# Tuning a minibinder against an N-acetyltransferase

The target was an N-acetyltransferase from Actinomycetes, possibly one domain of a larger protein. Its binding site combined an exposed β-strand with neighboring loops and helices.

Target sequence: MSAGGGTEEIRVRQDEVAGRFEILVDDVVAGFADYRDAPGVRTFPHTVVSSEFGGRGLAGRMIGEALRVTKDAGLRVNPECSFVAGYITKNPDSADLA

Starting minibinder, 91 residues: LLSLIDLYLSFSPENREEALRLVREHFRAKGMSDREIDRHIEAFLAGVEEAERLKLPPGFVPVNGLDEDRTEEEVRAMDRLAREIHRRVNQ

In silico complex, binder last:
């Protein structure tokens, strides 16, 4: 029984119009990953997090979900962002490299 | 809430040099080798350049492969360092 400040709601959403994935903590955007699409390929040029929410693994949660969605869409990944590239190196089944 | 990247972008060239010296002193005091410090400084400066190019909102910073290994305590320590640097360069 955790009092009022118990479980934060952490969720990832895709904003297809803006071309980015966002991670939200209690409906506050805590980070985002921009992407751009070309035929068969999704490129991730940057991963950004709020410094206030740093150290909680939020970037990894966001990128993990972003890569899952991208793979389910049949897209290969071009990880221009070094964070995304590192994530794939540590989790090789998370993406099909372009 | 301003990160070290945000503060660094606001500094004069002279104060940027002082900030980097203080960051090196911090990591050296924690036992980090010069090679390891150089990698962190290089990653930090790359993040500054990216944040400036992208016009990131205050408090939002680029994430790189080195950031994946940082704990929450390490992030808070960097926040304390950023505030200390800001205080010293404004004296």
């Amino acid at each position: 029984m955790s009092a009022g400040g118990g479980t934060e709601e952490i969720r990832v959403r895709q904003d297809e119009v803006a071309g980015r994935f966002e991670i939200l903590v209690d409906d506050v955007v805590a980070g985002f990953a921009d992407y751009r699409d070309a035929p068969g390929v999704r490129t991730f040029p940057h991963t950004v997090v709020s410094s206030e929410f740093g150290g909680r693994g939020l970037a990894g949660r966001m990128i993990g979900e972003a890569l899952r969605v991208t793979k389910d869409a049949g897209l290969r990944v071009n990880p221009e962002c070094s964070f995304v590239a590192g994530y794939i190196t540590k989790n090789p089944d998370s993406a099909d490299l372009a | 809430l301003l990160s070290l990247i945000d503060l660094y972008l606001s500094f004069s060239p002279e104060n940027r040099e002082e900030a980097l010296r203080l960051v090196r002193e911090h990591f050296r005091a924690k036992g980090m080798s010069d090679r390891e410090i150089d990698r962190h400084i290089e990653a930090f400066l790359a993040g500054v350049e990216e944040a400036e190019r992208l016009k990131l909102p205050p408090g939002f910073v680029p994430v790189n492969g080195l950031d994946e290994d940082r704990t929450e305590e390490e992030v808070r320590a960097m926040d304390r360092l950023a505030r200390e640097i800001h205080r010293r360069v404004n004296q």

The binder's backbone at G59, V61 and V63 paired with the target's T47–S51 stretch. Nearby binder side chains met the target's H46 and V48, while a binder loop reached the target helix bearing F83 and K90. All structures and binding effects described here were computed, not measured.

## 1. E to I at position 68

Changing E to I at position 68, in a binder loop, was predicted to improve binding. Glutamate had rested against the target's F83 and formed a salt bridge with K90. Isoleucine gave up the bridge but touched F83, G86 and Y87, suggesting that covering this aromatic patch was worth more than the charge pair. This mutant became the incumbent, the design on which further changes were made.

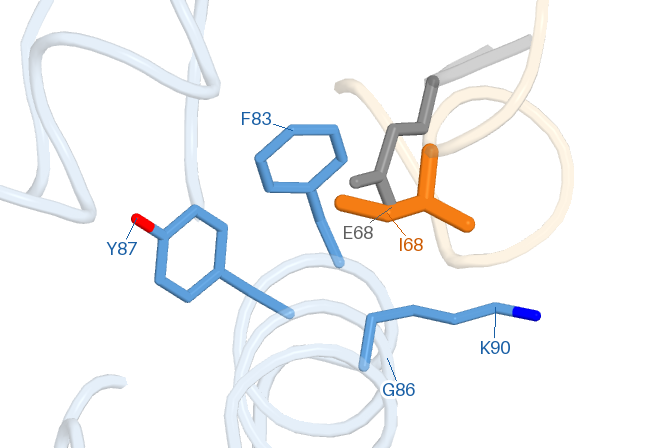
E to I at position 68, with the old side chain gray, the new one orange, and target residues F83, G86, Y87 and K90 blue. Dashes in these pictures mark polar contacts in a single prediction; only those that persist from model to model count as bonds in the text.

## 2. L to G at position 54, G to A at position 65

Predicted affinity was far lower with L to G at position 54 and G to A at position 65. In the third helix, L54 had touched the target's H46, while the loop backbone at G65 had hydrogen-bonded to the target's S82. The mutant could not be placed reliably, and either change might have been responsible.

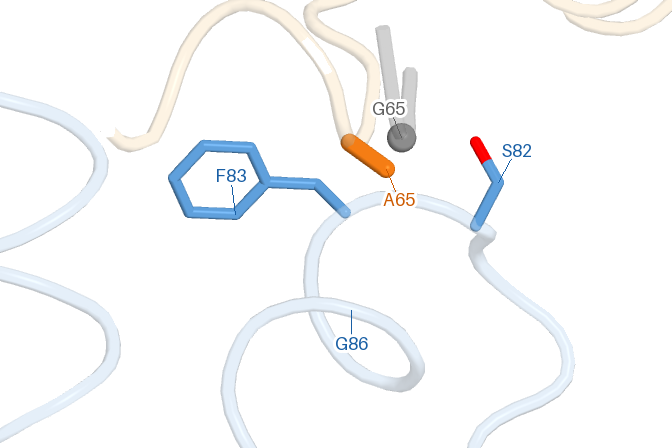
G to A at position 65, near target S82, F83 and G86.

## 3. V to A at position 48

Changing V to A at position 48, in the binder's third helix, left predicted affinity about the same. Neither side chain consistently reached the target, and the incumbent stayed.

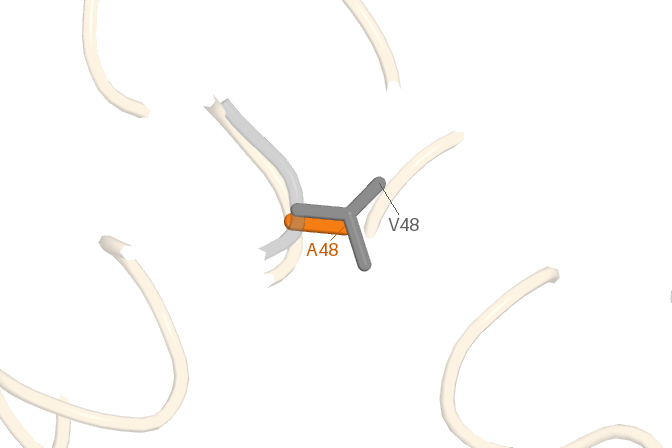
V to A at position 48, with no target residue nearby.

## 4. L to Q at position 54, E to Y at position 72

The calculation strongly disfavored L to Q at position 54 with E to Y at position 72. Glutamine made the partner of the target's H46 polar, while tyrosine added bulk where the fourth helix had grazed the target's G55. No dependable binding arrangement emerged, and the two effects could not be separated.

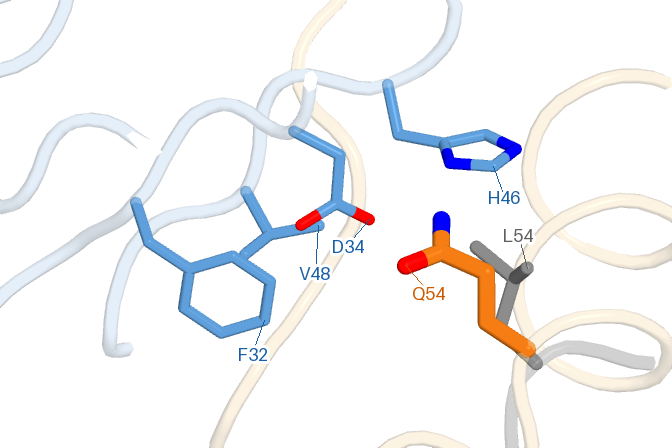
L to Q at position 54, near target F32, D34, H46 and V48.

## 5. P to L at position 62

Changing P to L at position 62, in the binder's strand, was predicted to impair binding severely. Proline had only brushed the target's T47 and V48, yet without it the binder's placement became uncertain. Its ring may have held the backbone in shape for strand pairing.

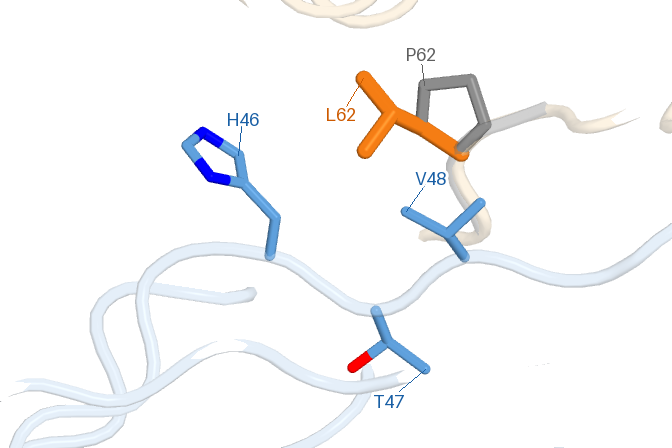
P to L at position 62, beside target H46, T47 and V48.

## 6. E to Y at position 50

With E to Y at position 50, in the third helix, predicted affinity was much lower. Glutamate had skimmed the target's P45 and H46, whereas tyrosine pressed against H46 and V48. Added contact does not explain the decline, though the large ring may have fitted awkwardly.

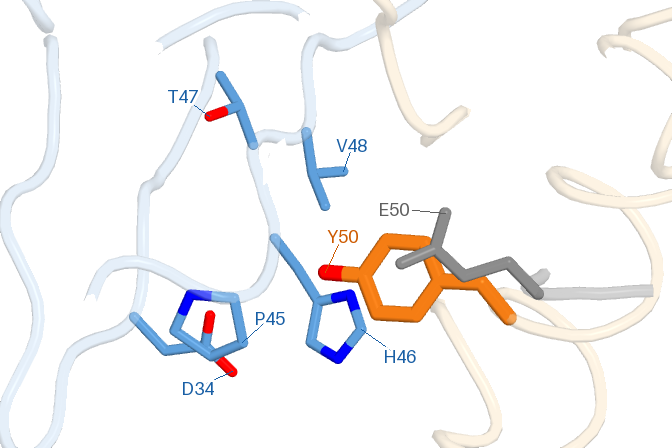
E to Y at position 50, near target P45, H46 and V48.

## 7. L to F at position 56, V to K at position 63

Two loop changes, L to F at position 56 and V to K at position 63, made the mutant far less likely to bind, by the model. L56 had touched the target's V48, and V63 had nestled among its T47, V49 and F83. No reliable complex emerged. Burying lysine's charge was a plausible cost, but phenylalanine's bulk could also have contributed.

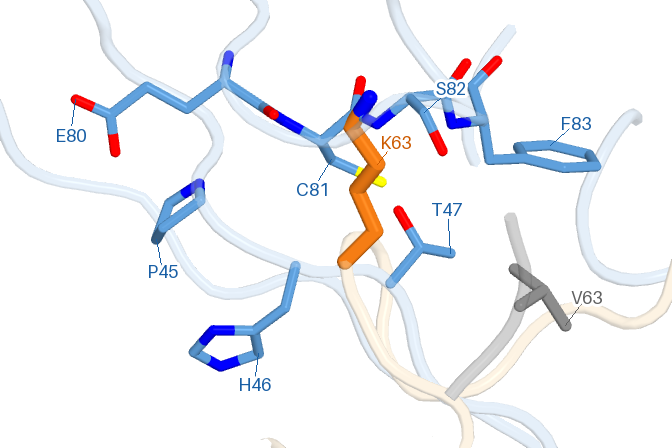
V to K at position 63, overlaid on the earlier design's pose near target T47, C81, S82 and F83.

## 8. F to M at position 60, D to V at position 67

Combining F to M at position 60 with D to V at position 67 was heavily disfavored by the calculation. On the binder's strand, F60 had spanned the target's V29, F32, V48 and S50, and methionine traded V29 for V49. In the loop, valine lost aspartate's contact with the target's F83, and neighboring I68 lost the target's Y87. Either the missing flat ring or the disturbed loop could have mattered.

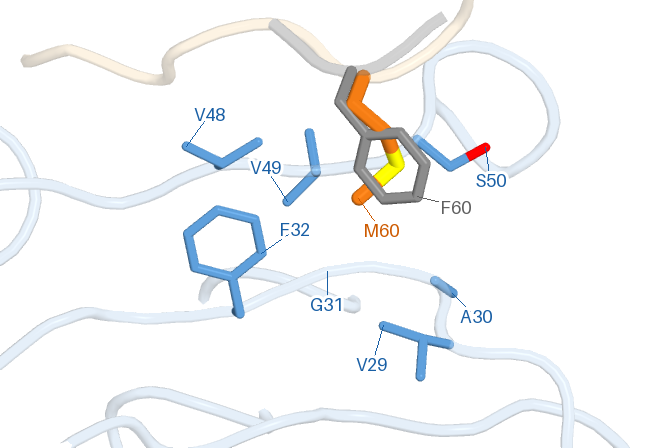
F to M at position 60, near target V29, F32, V48, V49 and S50.

## 9. L to G at position 54

On its own, L to G at position 54 was predicted to impair binding greatly. With no side chain to meet the target's H46, the binder had no well-defined placement. Glycine may also have loosened the helix. This change was enough to account for the second mutant's decline, leaving the effect of alanine at position 65 unknown.

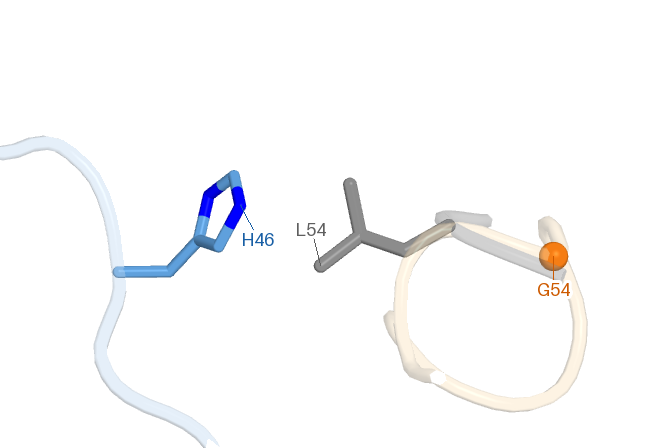
L to G at position 54, overlaid on the earlier design's pose beside target H46.

## 10. L to E at position 56

Predicted affinity was far lower after changing L to E at position 56. Leucine had covered the target's V48, and the mutant found no convincing position. A carboxylate was probably a poor partner for that nonpolar surface.

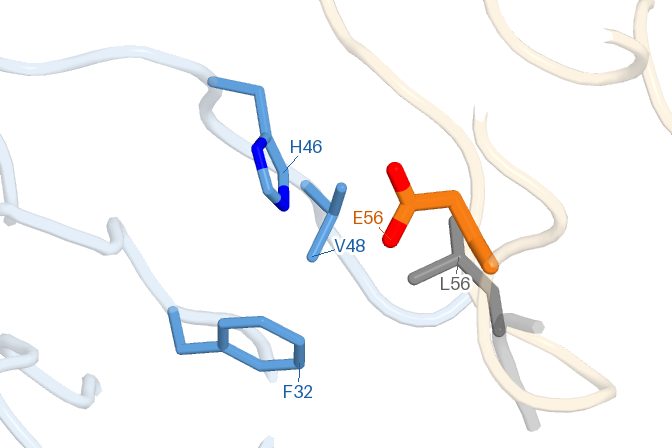
L to E at position 56, near target F32, H46 and V48.

## 11. V to N at position 63

The calculation strongly disfavored V to N at position 63. Valine had combined a backbone hydrogen bond to the target's T47 with packing against T47, V49 and F83. Asparagine left the complex uncertain. Like the lysine-containing mutant, this suggested a need for a nonpolar side chain here.

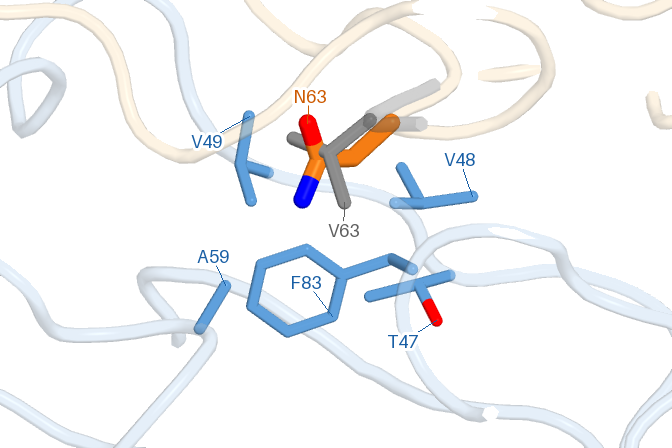
V to N at position 63, among target T47, V49, A59 and F83.

## 12. S to A at position 10

Predicted affinity was higher with S to A at position 10, in the first helix. Neither residue made lasting contact with the target, so the interface offered no explanation. Alanine's preference for helices may have steadied the fold. This mutant became the incumbent, carrying A10 and I68.

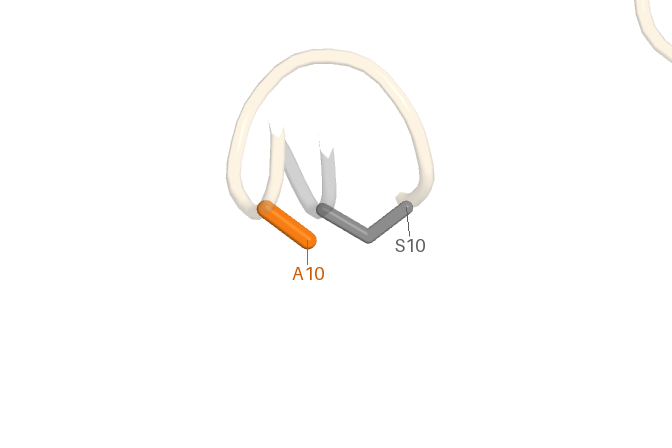
S to A at position 10, with no target residue nearby.

## 13. V to A at position 48

Repeated on the new incumbent, V to A at position 48 was predicted to impair binding. The position still had no consistent target contact, but the binder's E72 lost touch with the target's G55. An indirect shift in the helices was possible, and valine stayed.

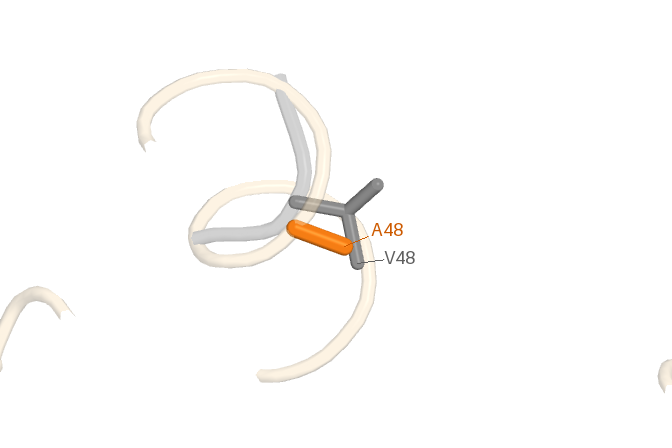
V to A at position 48, with no target residue close enough to show.

## 14. L to P at position 1, E to L at position 50

Together, L to P at position 1 and E to L at position 50 were favored by the calculation. At the binder's N-terminus, proline kept a backbone hydrogen bond to the target's S51 and added contact with E52. Leucine met the target's H46, as glutamate had in the incumbent, but without a charge. The binder's D69 stopped packing against the target's K90. Neither change could be credited alone, and both were carried forward.

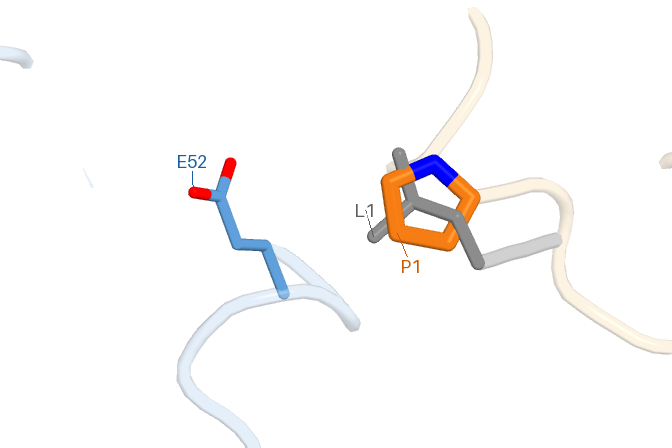
L to P at position 1, beside target E52.

## 15. I to E at position 68, D to G at position 69

Changing I to E at position 68 and D to G at position 69 made binding much less likely, by the model. Glutamate regained its salt bridge with the target's K90 but abandoned G86 and Y87. Glycine removed D69's own bridge to K90, and the binder's D67 lost the target's F83. This fitted a nonpolar preference at position 68, although glycine could have shared the blame.

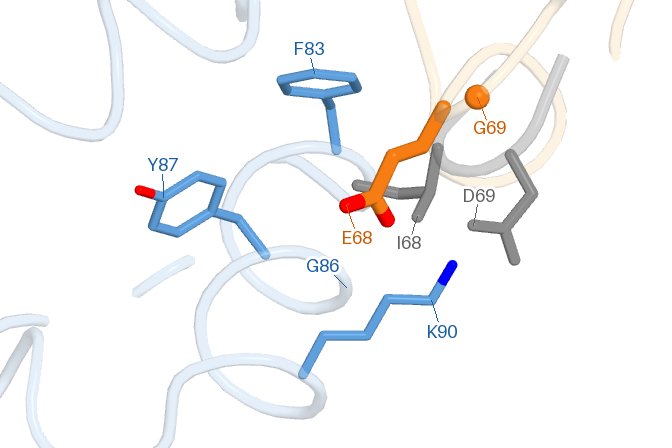
I to E at position 68 and D to G at position 69, near target F83, G86, Y87 and K90.

## 16. L to I at position 50, L to R at position 56

The mutant with L to I at position 50 and L to R at position 56 had much lower predicted affinity. Isoleucine still met the target's H46, but arginine left the target's V48 and only grazed F32. New contacts from the binder's P57 and F60 to F32 did not compensate. Uncovering V48 was a plausible cause, though it was not isolated.

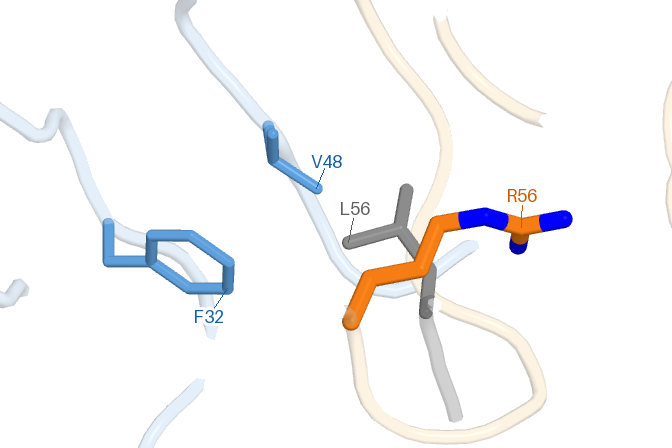
L to R at position 56, near target F32 and V48.

## 17. L to P at position 50

Changing L to P at position 50 was predicted to impair binding sharply. The position lost contact with the target's H46, and the binder's P1 let go of the target's S51 and E52. Proline, lacking a backbone hydrogen-bond donor, probably distorted the third helix.

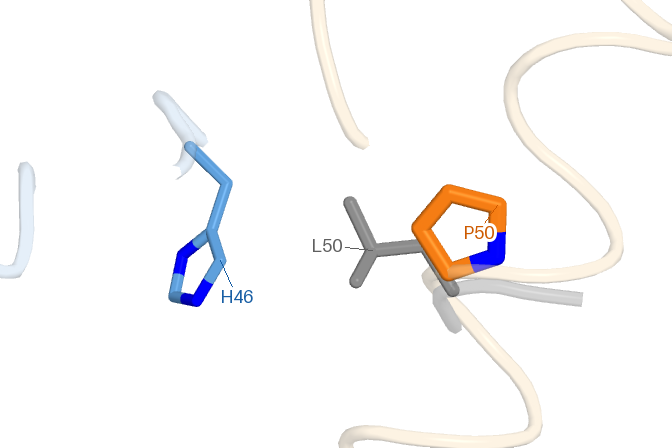
L to P at position 50, beside target H46.

## What this target wants from a binder

The best design was mutant 14, whose predicted affinity was far higher than the starting design's. It carried L to P at position 1, S to A at position 10, E to L at position 50 and E to I at position 68, and its interface was modelled with confidence.

Final sequence: PLSLIDLYLAFSPENREEALRLVREHFRAKGMSDREIDRHIEAFLAGVELAERLKLPPGFVPVNGLDIDRTEEEVRAMDRLAREIHRRVNQ

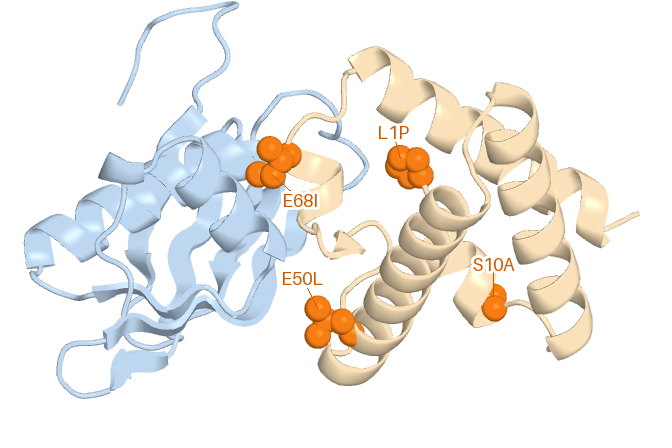
The final complex, with the target pale blue, the binder pale orange, and side chains that differ from the start as orange spheres.

The predictions favored a binder whose backbone paired with the target's T47–S51 stretch, flanked by nonpolar side chains. Leucines at binder positions 54 and 56 covered the target's H46 and V48, and a compact valine at 63 fitted against T47, V49 and F83. The strand kept an aromatic ring at 60 and a rigid proline at 62. At the target's F83–K90 helix, the favored design placed isoleucine at 68 and left the salt bridge to D69. Alanine at 10 helped without touching the target, while P1 and L50 were favored as a pair.

The calculations argued against glycine at binder position 54, charge at 56, polar residues at 63, leucine at 62, and tyrosine or proline at 50.